A patch of exposed hydrophobic side chains bordered by charged and polar groups asks two things of a binder: to cover the nonpolar surface, and to leave the groups around it either paired or open to water. The site here, on a bacterial DUF366 domain-containing protein, is mostly helical, with strand and loop residues alongside. The binder is a 68-residue minibinder of three helices. All effects on binding are estimated from computed structures, and none has been tested by experiment.

Target sequence: MFTRFIDQKIDYDGSQLRPHFIYENFGLIGDAIIAFRGKASVLDHLVDLEDKKKEAFIYSEDMLHFIVEHFDLDLEKAVLRQRLLIAIIKETLEVFIDKPIVRMGDDLFIDDRKLSVSIATKSLVSTLIHTGINVKSDNAPVAAIGLKDLGLENRVEYLGRFIVQRYGMEMESINLAKAKVRGVF

Starting binder: MKTERQKIIEELIEALEELTRSGEGFQDPEARAAAIAADGEAFEEAFEEFKRLFTFLFRAAKYVKRQQ

Folding the sequences together gives this model.
Amino acid sequence: MFTRFIDQKIDYDGSQLRPHFIYENFGLIGDAIIAFRGKASVLDHLVDLEDKKKEAFIYSEDMLHFIVEHFDLDLEKAVLRQRLLIAIIKETLEVFIDKPIVRMGDDLFIDDRKLSVSIATKSLVSTLIHTGINVKSDNAPVAAIGLKDLGLENRVEYLGRFIVQRYGMEMESINLAKAKVRGVF
Amino acid sequence: MKTERQKIIEELIEALEELTRSGEGFQDPEARAAAIAADGEAFEEAFEEFKRLFTFLFRAAKYVKRQQ
């Protein structure tokens, strides 16, 4: 799979979580993960049915975003990959942070404050993941914490690059793992 | 004043940062295609070495962090 950190700021409103967004805007054909930095303001493009029912919204003035597209229609596999990405993010941040990071499904918390947002969904041709890590936590609709609060505001680009490379290597490792085993009888 | 462990962690992080930037092309479609076209065997060897170093430095950083 292909990976790229996008240096250009992109404000995320949820409309970017669609098939071929990565190809149309960045020319990556096939399975890909991108990272970028920008605001998050999701109201009209909410995918989570409980959030939509509650009229909840996602807001952050500064977020490290990940968009993943796999040309694979298995939604359960997409949810597993989403949680694997969250675990990779947790493991990465543990090198820099002394406070415990708690993963609950596809969410990360520090001091009971929400660090991240994430959703996995599917289109007609692919499965899609958006995961965001707060950089700034101000004006969020819930109790939030961000990378700036953790002293990591100067490492956001590095973290974005590192995490997409880890995810790409993980997907390659999974493909190798399934090709090097024999069945049991 | 930084402890000896904090100095080691920072050195490992700096090495990871440098490796992360220098290895970007291995998973980029244009840079990957160009490198394979130039020498596919050299590309495969370099990418395997990159993955080994990346895993080693990351594991080392996590190990030293846990020893505090």

Each round alters the reference, meaning the best design so far, which is initially the starting binder.

Round 1 makes the change E17D, which is predicted to be tolerated. In the binder's first helix, Glu17 forms a salt bridge with target Arg155 and rests against Tyr158. The shorter aspartate keeps the tyrosine contact but loses the bridge, which suggests that this ion pair contributes little. The reference stands.

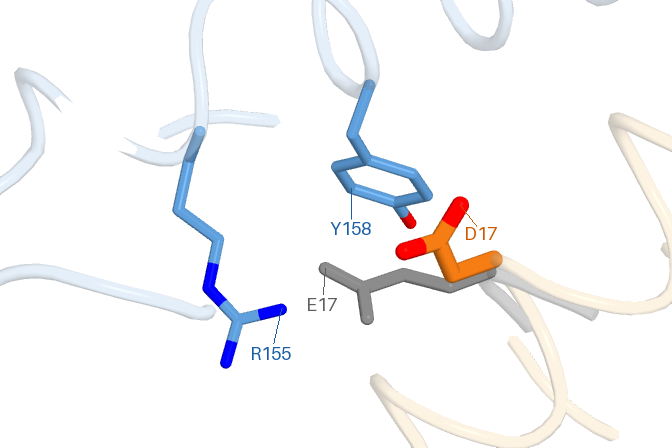
E17D beside target Arg155 and Tyr158, with the old side chain in gray, the new one in orange and target residues in blue. In every panel, a dashed line is a polar contact in that particular model; only those that persist from model to model count as bonds in the text.

Round 2 pairs F54M with F58L, and the predicted effect is neutral. These third-helix rings cover much of the hydrophobic patch. Met54 retains target Phe162 and Met169 but leaves Gln165 and Arg166, while Leu58 retains Phe162 and Arg166 but leaves Glu91, Thr92 and Val95. Smaller nonpolar groups may suffice while Phe162 stays covered. Neither change is kept.

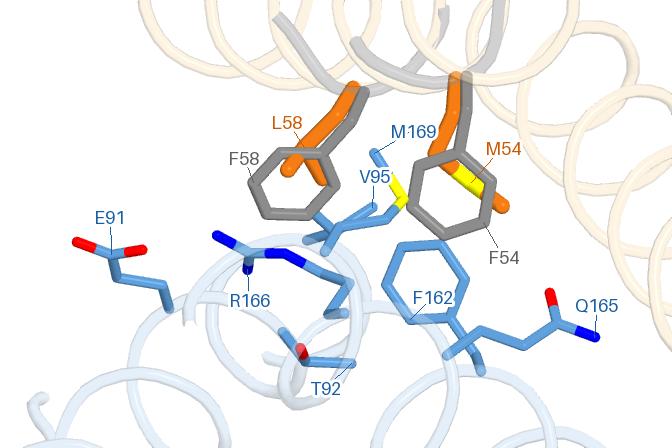
F54M and F58L among target residues including Val95, Phe162, Arg166 and Met169.

In round 3, T20D and Q27V are predicted to be severely damaging. Binder Thr20 normally sits against target Tyr158, Arg161 and Phe162, and binder Gln27 hydrogen bonds to target Thr3 and the Gln165 backbone. The variant cannot be placed reliably on the target. Burying a carboxylate beside aromatic rings could be costly, as could losing the glutamine amide, but the two effects cannot be separated. The reference is unchanged.

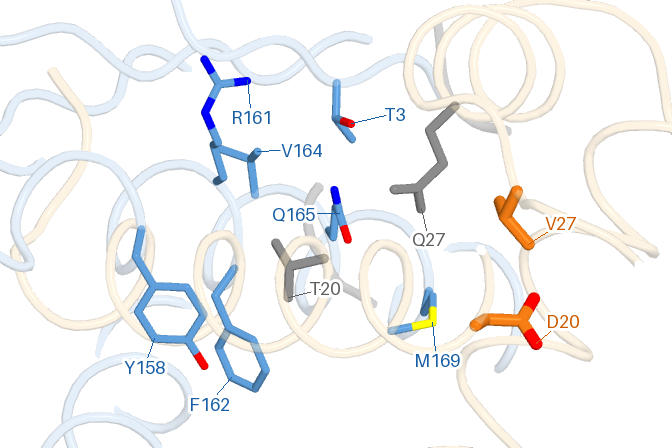
T20D and Q27V laid onto the earlier design's pose, near target Thr3, Tyr158, Arg161, Phe162 and Gln165.

Round 4 combines T20I and F50W, with a damaging predicted result. Ile20 still meets target Arg161 and Phe162 but loses Tyr158 and the backbone hydrogen bond to Gln165. Trp50 leans on Gln165, which Phe50 only grazed, while binder Phe58 loses target Phe162. The added bulk may shift how the helices sit, and the pair is dropped.

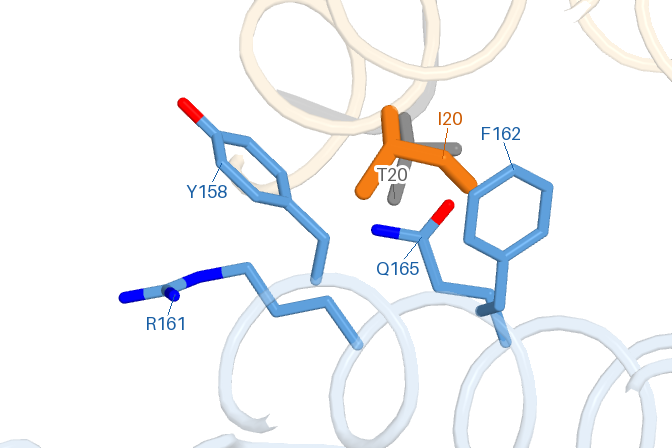
T20I with target Tyr158, Arg161, Phe162 and Gln165.

Round 5 introduces I9L and K62R, together predicted to be advantageous. Binder position 9, in the first helix, only brushes target Val95 with either residue. In the third helix, Arg62 keeps the salt bridge to target Glu94 and lies against Glu91, where lysine made a hydrogen bond to the backbone. The broad guanidinium group may suit this acidic edge, though neither change is tested alone. Both enter the reference.

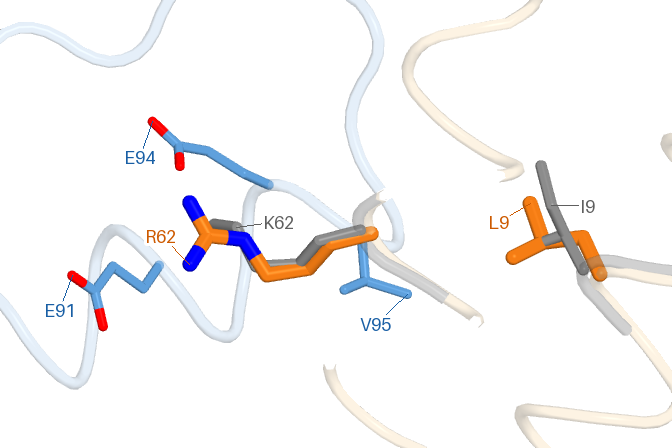
I9L and K62R near target Glu91, Glu94 and Val95.

For round 6, Q27T with R62K, the prediction is damaging. Thr27 gives up the hydrogen bonds to target Thr3 and Gln165, probably because it is too short to span them. The restored Lys62 does not recover its earlier bridge to target Glu94. The reference keeps Gln27 and Arg62.

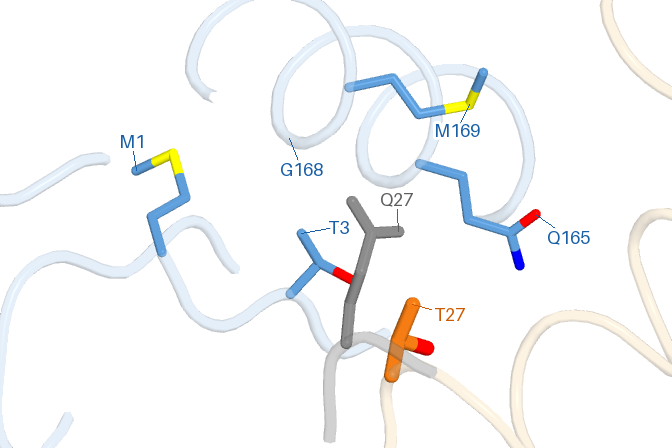
Q27T with target Met1, Thr3, Gln165, Gly168 and Met169.

E24Y and R62V, in round 7, are predicted to be damaging. Each removes a salt bridge: Tyr24 finds no lasting partner in place of target Arg161, and Val62 cannot pair with target Glu94. Binder Gln27 also loses its backbone bond to target Thr3. Uncharged replacements seem poorly matched to these charged borders, and neither is retained.

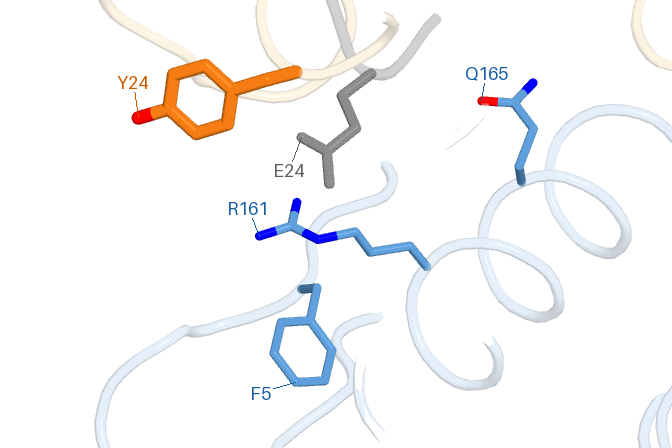
E24Y with target Phe5, Arg161 and Gln165.

Round 8 tries L16W and P29W, and the predicted damage is large. In the reference, Leu16 contacts target Phe162, and Pro29, in the second helix, nestles against target Phe2 and Leu28. No dependable bound arrangement emerges for the variant. Crowding by either indole is plausible, as is the loss of proline's backbone constraint. Both changes are discarded.

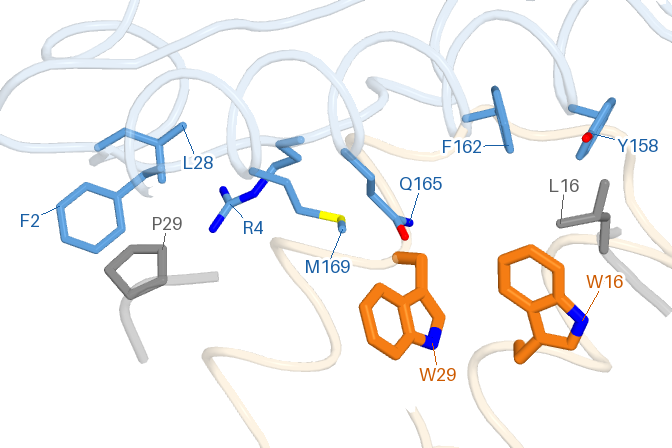
L16W and P29W laid onto the earlier design's pose, near target Phe2, Leu28 and Phe162.

In round 9, Q27F and A61L are predicted to be tolerated. Phe27 preserves the backbone-to-backbone hydrogen bond with target Thr3 and lays its ring against Thr3, Gln165 and Met169, perhaps compensating for the missing amide. Leu61 touches target Val95 as alanine did, while binder Ile13 loses that contact. With no net gain, the reference stays.

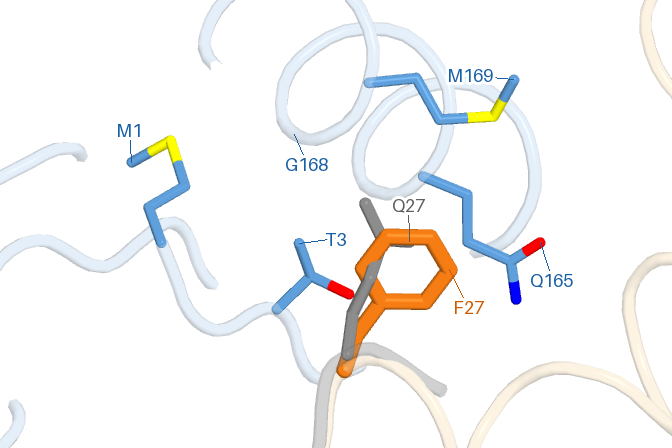
Q27F among target residues including Thr3, Gln165 and Met169.

Round 10 brings I13V and K65L, predicted to be strongly damaging. Val13, in the first helix, still reaches target Phe96 but no longer Val95. Leu65, in the third, stays on Val95 but forfeits the salt bridge to target Asp98. Since round 9 tolerates losing the contact between Ile13 and Val95, the lost charge is a reasonable suspect, although the contacts do not fully explain so large a drop. The pair is rejected.

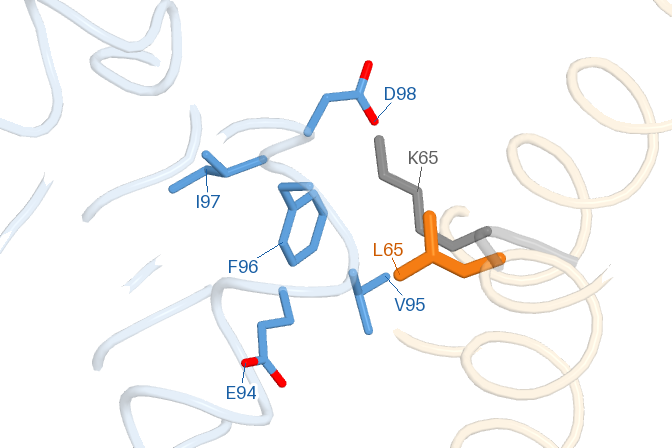
K65L beside the target stretch from Glu94 to Asp98.

Round 11, G23Y with Q27M, gives a damaging prediction. Tyr23 adds first-helix contacts with target Gln165 and Met169, but Met27 loses its hold on Thr3. Binder Asp28 also parts from target Arg4, and binder Pro29 from target Leu28. Loosening along the target strand apparently outweighs the new packing, and the reference holds.

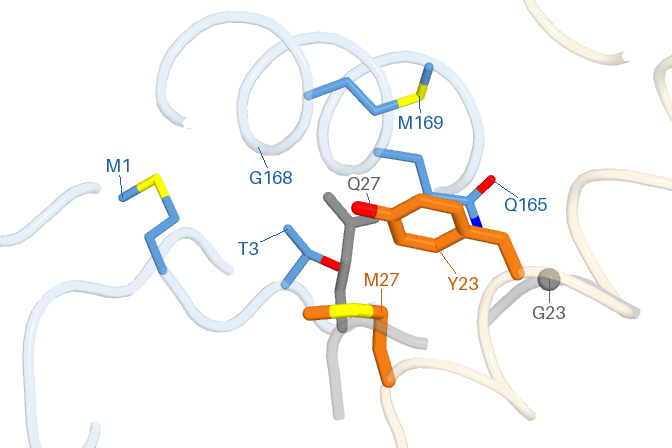
G23Y and Q27M near target Met1, Thr3, Gln165 and Met169.

In round 12, F47Y and F50Y are predicted to be advantageous. Both third-helix phenylalanines scarcely reach the target. With hydroxyls added, Tyr47 contacts and hydrogen bonds to target Glu172, while Tyr50 bonds to Gln165 and rests on Met169. Tyrosine seems to supply the reach and polarity this border can use while keeping the ring. The variant becomes the reference.

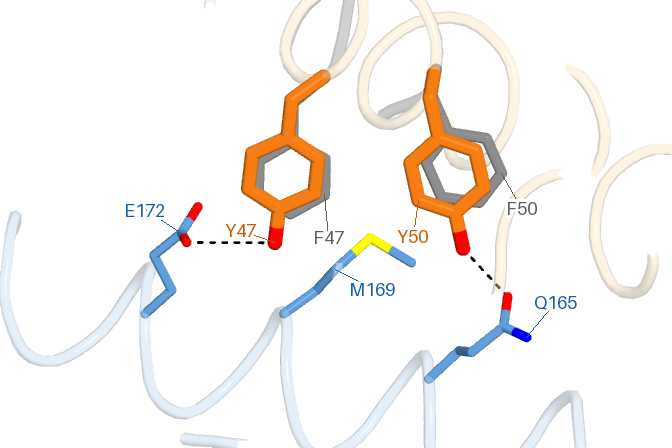
F47Y and F50Y with target Gln165, Met169 and Glu172.

Round 13 makes the single change F54Q, which the model finds advantageous. Phe54 lay against target Phe162, Arg166 and Met169. Gln54 keeps the Phe162 contact and hydrogen bonds to Gln165 and Arg166. Binder Thr55 gains its own bond to Arg166 as binder Phe58 loses contact with it. Glutamine probably fits because this position straddles nonpolar and polar surface, with methylenes serving one and the amide the other. The change is carried forward.

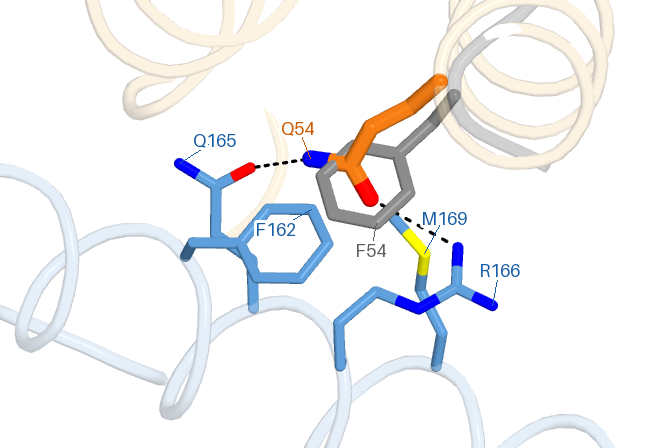
F54Q with target Phe162, Gln165, Arg166 and Met169.

Round 14 tests Y50F and T55N, predicted to make little difference. Phe50 loses the hydrogen bond to target Gln165 and the contact with Met169, while Asn55 bonds to target Arg166 as threonine did. The Tyr50 hydroxyl thus looks dispensable here, possibly because binder Gln54 also engages Gln165. The reference keeps Tyr50 and Thr55.

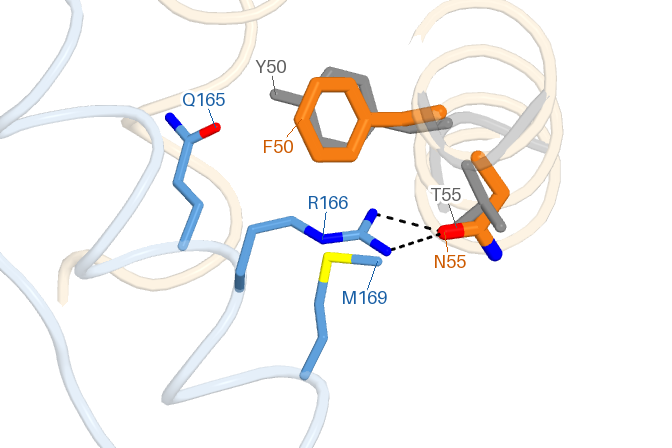
Y50F and T55N beside target Gln165, Arg166 and Met169.

D28E and E49A, in round 15, are predicted to be damaging. In the binder loop, Glu28 keeps the salt bridge to target Arg4 and adds packing against it, while third-helix position 49 has no persistent target contact before or after. The contacts do not explain this result. Neither change is adopted.

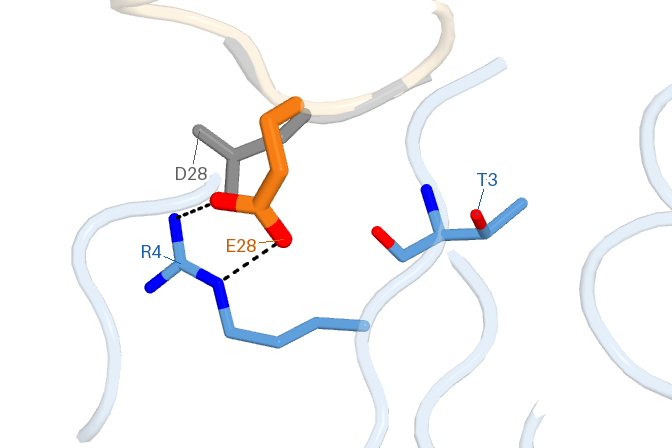
D28E with target Thr3 and Arg4.

The best design overall is the round 13 variant, carrying I9L, F47Y, F50Y, F54Q and K62R. Its predicted binding ranks far above that of the start, and its interface is modeled with confidence.

Final binder: MKTERQKILEELIEALEELTRSGEGFQDPEARAAAIAADGEAFEEAYEEYKRLQTFLFRAARYVKRQQ

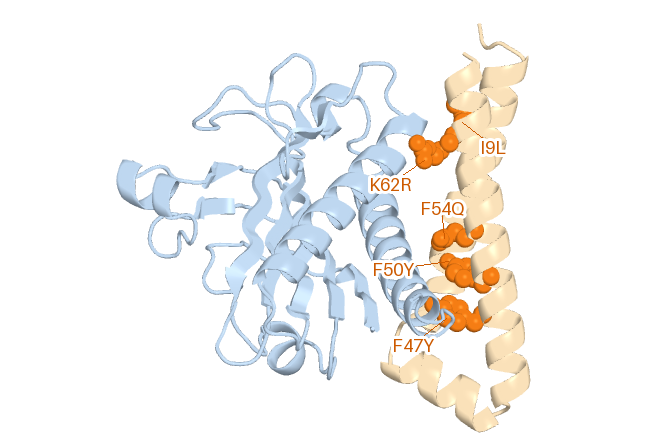
The whole final complex, with the target in pale blue, the binder in pale orange and side chains that differ from the start as orange spheres.

The predictions favor a binder that covers target Val95, Phe96, Tyr158 and Phe162 with uncharged side chains, here Ile13, Leu16, Thr20, Phe58 and Ala61, with leucine tolerated at 58 or 61. Beside that patch they favor residues that both pack and hydrogen bond. Gln54, facing target Gln165 and Arg166, is the clearest case, followed by the Tyr47 and Tyr50 pair facing Glu172 and Gln165. Binder position 27 does best with a residue that preserves backbone pairing with target Thr3, as glutamine and phenylalanine do.

At the rim, the favored designs keep complementary charges: binder Glu24, Asp28, Arg62 and Lys65 opposite target Arg161, Arg4, Glu94 and Asp98, respectively. The choices to avoid all come from paired changes, so individual blame is uncertain. They include aspartate or isoleucine at 20, tryptophan at 16 or 29, a smaller residue at 13, valine, threonine or methionine at 27, and hydrophobic replacements for the charges at 24, 62 and 65.